Substitutions in a nanobody directed at a DUF4375 domain-containing protein

The helical site on this DUF4375 domain-containing protein posed a problem of mixed chemistry: a binder had to cover exposed hydrophobic side chains while leaving nearby polar and acidic groups with partners or with access to water. A ranked series of nanobody (VHH) variants was compared at this site. All structures and binding outcomes were computed, and none was measured.

Target sequence: MNEQSAIQFLSTVRKPLLTLHKAILDHERAGYEREFGPVTPAAFLQVLINGSGFRWLTPFSTIIANVDETLDAKDASPDDRIGAAEGVAALFSGEESAEFYERYQALLQASPEILHLHGTVVPLLNALKN

Starting nanobody sequence: EVQLVESGGGLVQPGGSLRLSCAASGFLFATYIDSWVRQAPGKGLEWVATILQILNLIDYVDSVKGRFTISRDNAKKSLYLQMNSLRAEDTAVYYCAKNPLFSSEPRYRGQGTLVTVSS

Modelled complex:
């Protein structure tokens, strides 16, 4: 993978990643409410901040933040950009976090919406490998 | 690198209003938590308000609910705090802060802007 391919990938994958991340959080909120009852938006924000049941999502949130930082940084090196692109791929292959991968695979089985959004990311990951 | 610069502080009478701004020099991150925190003279830091844009979730400390409003403007790369019905106990240096989701530690914090509420 070269720097030019990494830049194109990072710029293109950012919006699908955010949409997918939001869909996962919405799905997790619904699951939380089934188990513990309805929560106000403010209460759910505090649940996310304190994070104990949602820490498995940290690698995904971190990769999105790293993509943003790398795209915005004027002094990002070629290695920074390539590393960020490889980090996104490692997230979805299970190399970054086995816990994230296992839970994410379960979400693909449980949610047609998440499966559909996953399908908007897969072609971009496949193009990066070539 | 993201740098945060607060502005809009000043001297105001009780019952007055101020609008604080926090300008980011870099790209705003949708998965970061944006907060206002404050430090009254001689006191520790107190959390004031938080917004998580990806889910449009907002929360405030009880003492400012109904008086303060947090918001973002992504086009201007700015975070705001509208402060109405100001009280003497709101006197503090106000900081904006940004931290990754599921983390309690800010990655970025500004230099602060002083708000003084006095007759």
């Amino acid at each position: 993978m070269n720097e030019q391919s990494a830049i194109q990938f990072l710029s293109t994958v950012r919006k699908p990643l955010l949409t997918l991340h939001k869909a996962i959080l919405d799905h997790e909120r619904a699951g939380y409410e089934r188990e513990f009852g309805p929560v106000t938006p403010a209460a759910f924000l505090q649940v996310l901040i304190n994070g104990s049941g949602f820490r498995w999502l940290t690698p995904f949130s971190t990769i999105i933040a790293n993509v943003d930082e790398t795209l915005d940084a004027k002094d990002a090196s070629p290695d920074d950009r390539i590393g960020a692109a490889e980090g996104v791929a490692a997230l979805f292959s299970g190399e970054e976090s086995a816990e994230f991968y296992e839970r994410y695979q379960a979400l693909l089985q449980a949610s047609p919406e998440i499966l559909h959004l996953h399908g908007t990311v897969v072609p971009l990951l496949n193009a990066l490998k070539n | 690198e993201v740098q945060l610069v607060e502005s809009g502080g000043g001297l105001v009478q009780p019952g007055g209003s101020l609008r604080l701004s926090c300008a980011a020099s870099g790209f705003l991150f949708a998965t970061y938590i944006d907060s206002w925190v404050r430090q009254a003279p001689g006191k520790g830091l107190e959390w004031v308000a938080t917004i998580l844009q990806i889910l449009n979730l907002i929360d405030y400390v009880d003492s400012v609910k109904g008086r303060f409003t947090i918001s973002r403007d992504n086009a201007k790369k700015s975070l705001y705090l509208q402060m109405n019905s100001l009280r003497a106990e709101d006197t503090a240096v106000y900081y904006c802060a940004k931290n990754p989701l599921f983390s309690s530690e800010p990655r970025y914090r500004g230099q602060g802007t002083l708000v003084t509420v006095s007759s």

Numbering is sequential along each chain, and residues belong to the binder unless marked as the target's. At the start, CDR1 lay against target L18, I64, A65, E69 and D72. CDR2 covered target H21, K22, L25 and the helix around L45, while CDR3 reached target L48, F54, L57, T58 and E69. Each design was made from, and compared with, the best sequence up to that point, called the template.

(1) Carrying I54V in CDR2, the binder was predicted to bind like the template. Isoleucine had touched target H21 and K22, whereas the shorter valine reached only K22. Elsewhere, some packing was added and polar links to target Q46 and E69 were lost. The extra carbon of isoleucine appeared dispensable, and the starting design remained the template.

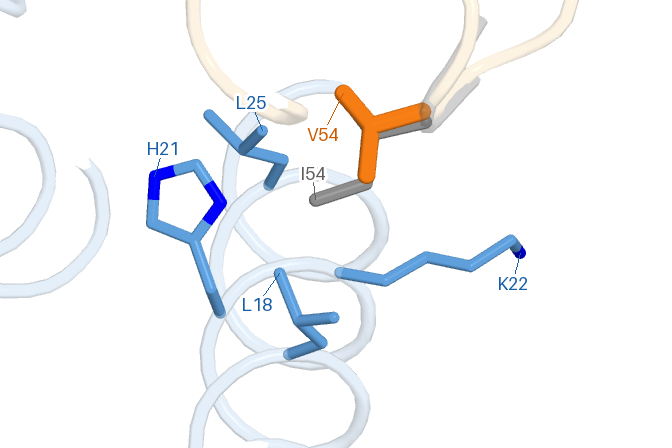
I54V near target H21, K22 and L25, with the old side chain in gray, the new one in orange and target residues in blue. The close-ups each come from a single predicted structure, whose polar contacts are dashed; the discussion ignores those that don't recur across predictions.

(2) The T31Y mutant looked like a step backward in the prediction. This CDR1 threonine had rested on target I64. Tyrosine kept that contact, reached target L18 and H21, and hydrogen-bonded to the L18 backbone. However, A30 and I54 lost their packing on those residues, as did F27 on target D72, suggesting that the ring displaced its neighbors. T31 was retained.

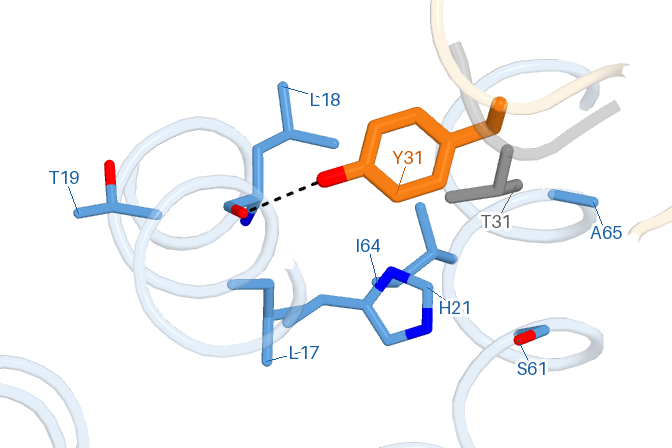
T31Y with target L18, H21 and I64.

(3) As for the F102N variant, it was expected to bind the target about as well as the template. The CDR3 phenylalanine had lain against target L48, F54, L57 and T58. Asparagine still touched target F54 and T58 and hydrogen-bonded to the L48 backbone, while R107 gained a hydrogen bond to target N66. These polar interactions may have offset the lost packing. The template was unchanged.

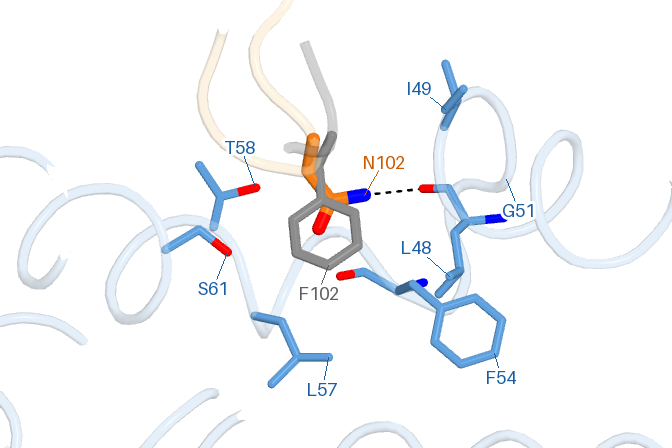
F102N among target L48, F54, L57 and T58.

(4) Following I33L in CDR1, the binder was predicted to bind the target more tightly. Isoleucine had only grazed target I49, whereas leucine packed against it, although A30 lost contact with target L18. The two side chains are isomers, so the gain probably came from shape, with leucine branching farther from the backbone. This design became the template.

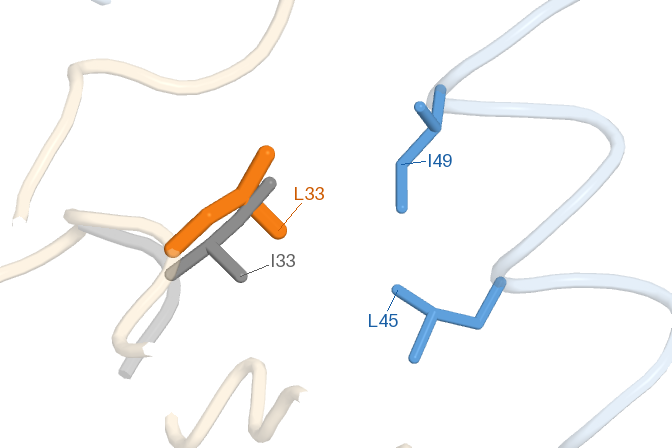
I33L beside target L45 and I49.

(5) According to the model, F102G likely had no effect on binding. The ring's packing against target L48, F54, L57 and T58 disappeared, as did the hydrogen bond from Y32 to target E69. In exchange, the backbones of G102 and L101 hydrogen-bonded to target T58 and S61, respectively, and P100 met S61. Main-chain contacts apparently compensated for the missing side chain. The template kept F102.

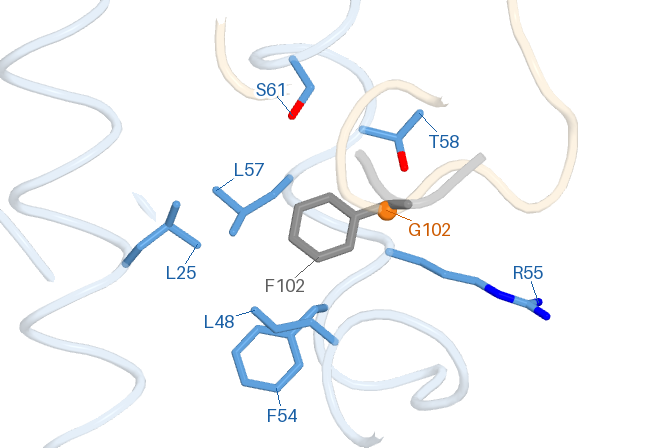
F102G with target L48, F54, T58 and S61.

(6) Carrying L52K in CDR2, the binder was computed to bind far worse than the template. Leucine had rested against target L45. The variant could not be placed reliably on the target, so no lysine contacts could be assigned. One plausible cause was the cost of bringing a charged amine onto a hydrophobic surface. The substitution was discarded.

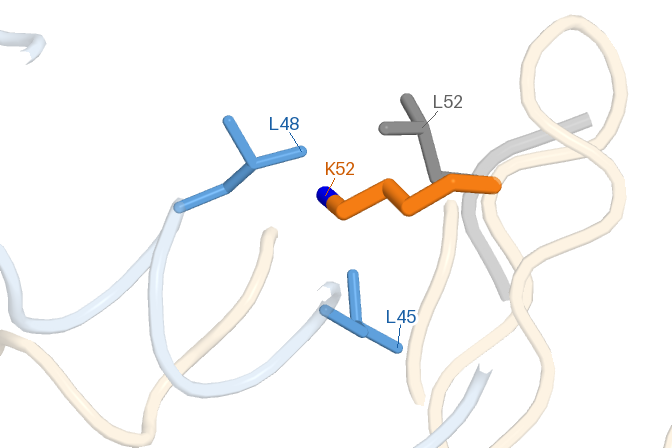
L52K, overlaid on the earlier design's pose, beside target L45 and L48.

(7) The I54Y mutant looked equivalent to the template in predicted binding. Tyrosine preserved isoleucine's packing on target K22 and added a hydrogen bond to target H21. CDR1 gained contacts with target L18, S61 and D68, while L101 left target L25. Together with the valine result, this suggested a position tolerant of different sizes. I54 stayed in the template.

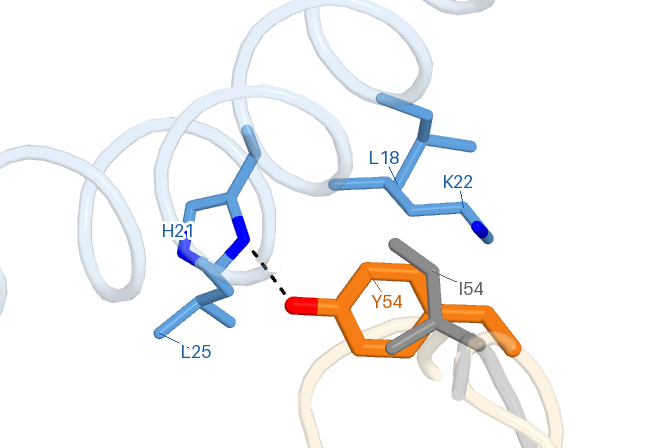
I54Y near target L18, H21, K22 and L25.

(8) In the case of the F102I variant, modeled binding was weaker. Isoleucine touched target L48, F54 and L57, as phenylalanine had, and also reached R55. Backbone hydrogen bonds formed to target T58 and S61. These contacts did not explain the decline, although branching at the β-carbon may have strained the loop. The substitution was not kept.

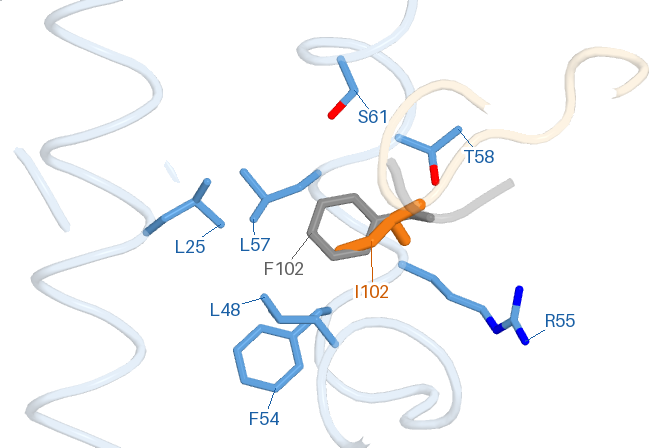
F102I among target L48, F54, R55, L57 and T58.

(9) Following L55I and F102L together, the binder was expected to bind as tightly as the template. In CDR2, I55 maintained the contact with target L25. L102 reproduced the ring's packing and added a backbone hydrogen bond to target T58. L101 gained one to target S61, while packing on target L45 by L52 and on target D72 by F27 lapsed. The conservative pair seemed tolerated but was not carried forward.

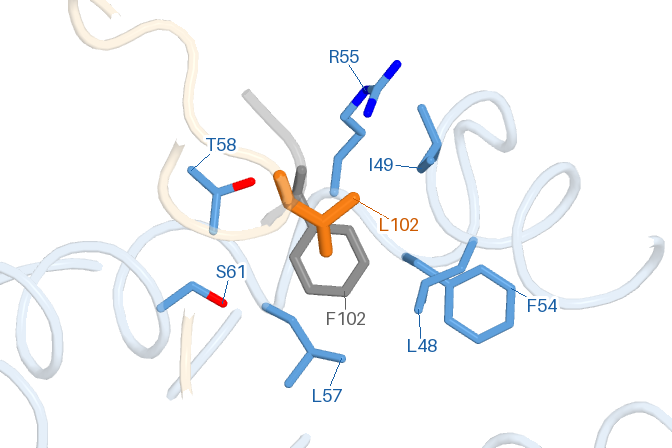
F102L with target L48, F54, L57 and T58.

(10) The model indicated that L101F in CDR3 likely diminished binding. Leucine had touched target L25, and phenylalanine touched target L48 as well, while L28 gained a contact with target R14. Added contacts thus gave no account of the loss. A flat, rigid ring may have fitted between these leucines less comfortably than an aliphatic chain. L101 was retained.

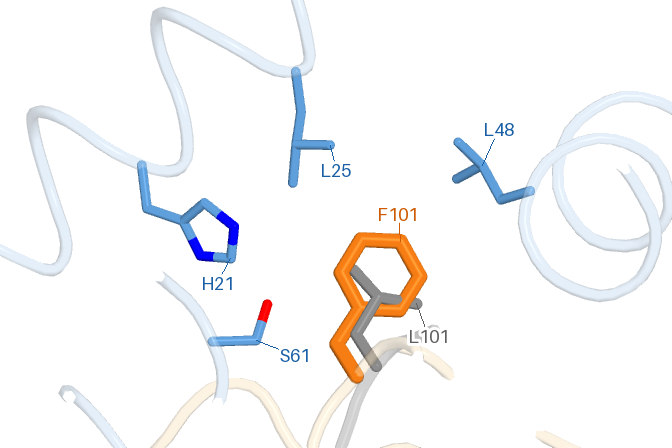
L101F near target H21, L25, L48 and S61.

(11) Carrying F102V, the binder was predicted to bind worse than the template. Valine touched target F54 and R55 and formed a backbone hydrogen bond to T58, but lacked the ring's contacts with target L48 and L57. P100 and L101 gained packing, and T31 left target I64. Since glycine and leucine were tolerated and isoleucine was not, β-branching seemed a likelier cause than size. The template stood.

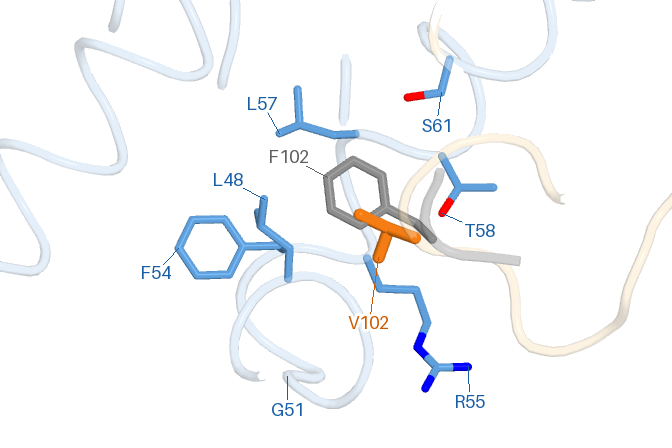
F102V with target F54, R55 and T58.

(12) The F29S mutant looked like an improvement in the prediction. This CDR1 phenylalanine had made no consistent contact with the target. Serine sat against target A65 and D68 and hydrogen-bonded to the aspartate, while F27 and L28 gained packing on target D68 and E69, respectively. A small hydroxyl-bearing residue probably let the loop settle onto this acidic helix. The design, which also carried I33L, became the template.

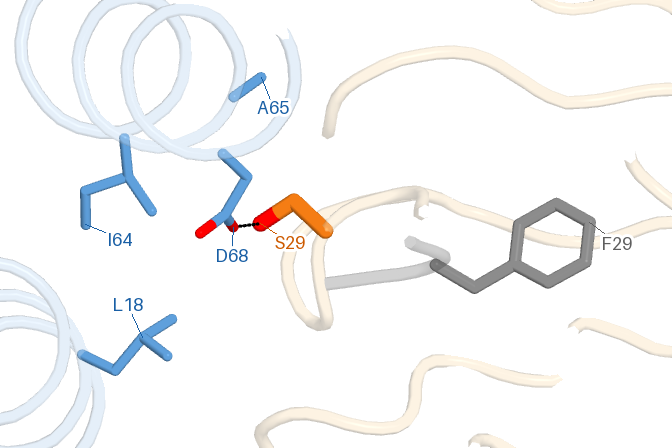
F29S beside target I64, A65 and D68.

(13) For the L55W variant, computed binding was far weaker. Leucine had rested on target L25. Tryptophan spread farther, across target D26, R29, F44 and L48, and hydrogen-bonded to D26. Although CDR3 also gained contacts, L33 lost target I49, and I54 lost target H21 and L25. The bulky indole may have pried neighboring parts of the interface apart, which the smaller isoleucine would be less apt to do. L55 was kept.

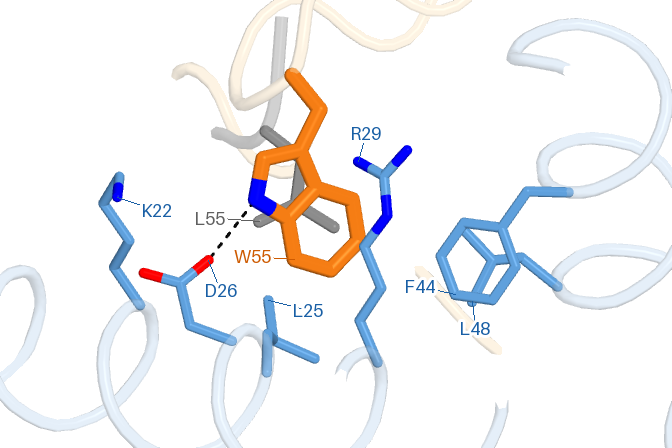
L55W among target L25, D26, R29, F44 and L48.

(14) Following L57W in CDR2, the binder was expected to bind less tightly. Tryptophan kept leucine's contacts with target P41, F44 and L45 and extended to target L25, R29 and L48. Meanwhile, T50 left target L45, I54 left target L25, and the salt bridge from R107 to target E69 broke. Here too, added bulk appeared to cost more than it gained, and the substitution was dropped.

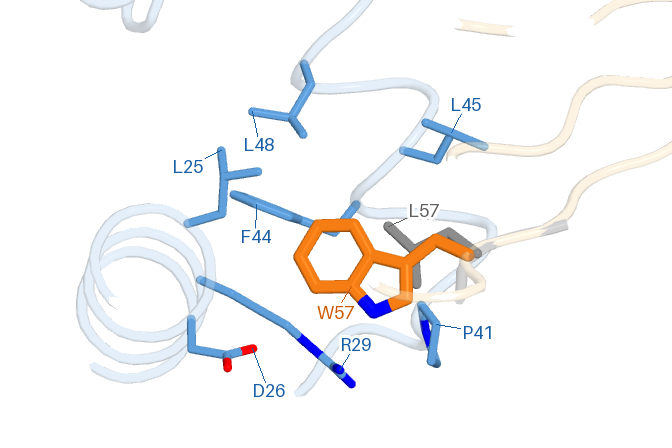
Binder L57W with target L25, R29, P41, F44 and L45.

(15) Judging by the model, Y108H in CDR3 likely left binding unchanged. Histidine preserved tyrosine's hydrogen bond to target E69 and also packed against it, while L28 lost its contact there. New hydrogen bonds joined E1 to target D75 and R107 to target N66. Either polar ring seemed able to partner the carboxylate. The template kept Y108.

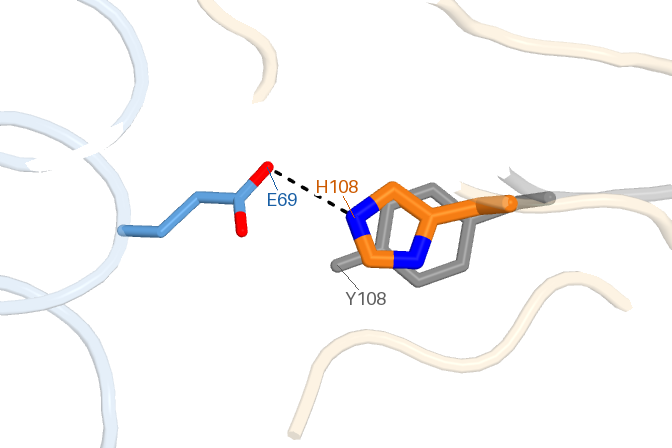
Y108H beside target E69.

(16) Carrying I58T and F102G, the binder was predicted to bind like the template. Position 58 in CDR2 only brushed target A42 and L45 with either side chain, suggesting a peripheral role. Glycine replaced the ring's packing with glancing contacts around target F54 and T58. In CDR1, F27 shifted from target D68 and D72 toward A65 and E69. Neither substitution was adopted from this design.

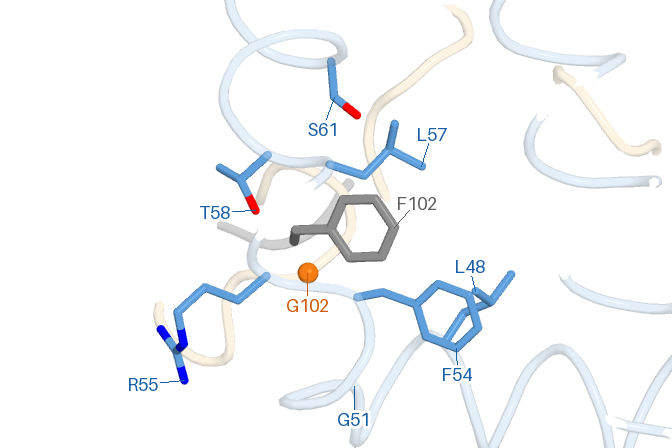
F102G near target L48, G51, F54, R55 and T58.

(17) The double mutant with N99R and F102G in CDR3 looked like an improvement in modeled binding. N99 had lacked a stable target contact, whereas arginine hydrogen-bonded to the backbone of target I49, on which W47 and T50 now packed. G102 traded ring packing for a backbone hydrogen bond to target T58, and CDR2 lost some packing on target L25 and F44. Because F102G alone had been neutral on an earlier template, arginine may have supplied the gain, but it was not tested separately and the two may have cooperated. Both entered the template.

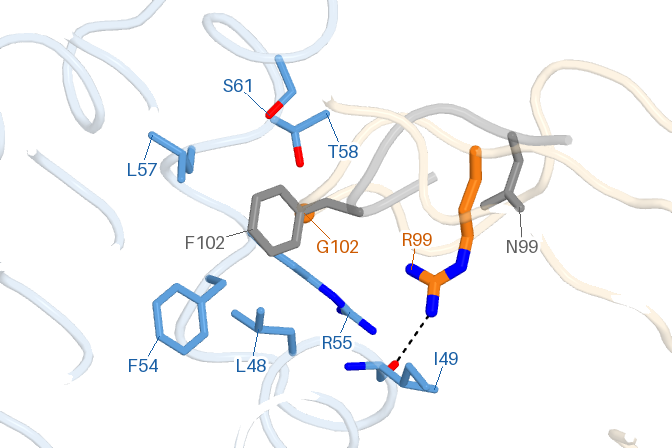
N99R and F102G with target L48, I49, F54 and T58.

(18) As for the L101K variant, it was predicted to bind the target far worse. Like leucine, lysine touched target L25 and L48 and hydrogen-bonded to S61, and it added a backbone hydrogen bond to target T58. However, F27 lost its hydrogen bond to target D72, and L28 and Y32 lost interactions with target E69. Placing a charge between target leucines probably carried a large desolvation penalty. L101 was retained.

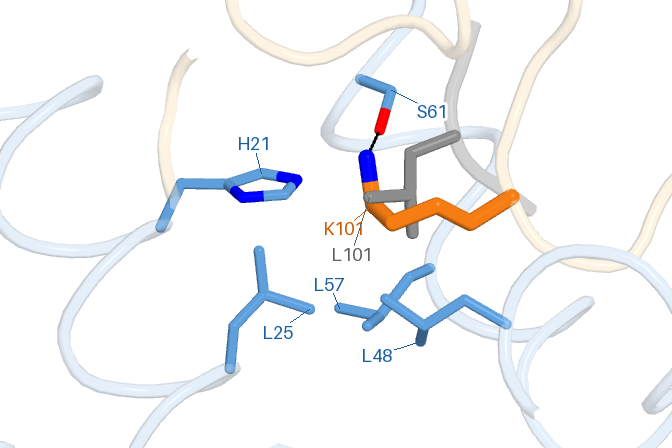
L101K among target L25, L48 and S61.

The best design overall was design 17, which carried F29S, I33L, N99R and F102G. It was predicted to bind far better than the starting nanobody, and its interface was modeled with confidence.

Final nanobody sequence: EVQLVESGGGLVQPGGSLRLSCAASGFLSATYLDSWVRQAPGKGLEWVATILQILNLIDYVDSVKGRFTISRDNAKKSLYLQMNSLRAEDTAVYYCAKRPLGSSEPRYRGQGTLVTVSS

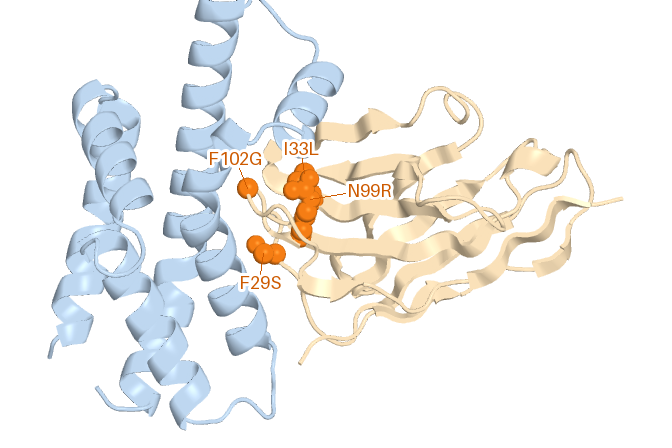
The whole final complex, with the target in pale blue, the binder in pale orange and side chains that differ from the start as orange spheres.

Taken together, the predictions favored medium-sized aliphatic side chains over the target's hydrophobic surface: L33 on target I49, L52 and L57 on target L45, and L55 and L101 on target L25. They disfavored lysine at 52 and 101, and large aromatic residues at 31, 55, 57 and 101, even though those rings made additional contacts.

Along the acidic helix, the predictions favored a small hydrogen-bond donor at 29, facing target D68. The best model also placed Y32, R107 and Y108 around target E69, and K77 against target D72. In CDR3, the favored combination was arginine at 99, reaching the backbone of target I49, with glycine at 102 in a stretch of main chain that hydrogen-bonded to target T58 and S61. Position 102 needed no large side chain, but β-branched residues there weakened predicted binding. Positions 54, 58 and 108 accepted the alternatives tried and appeared to leave room for variation.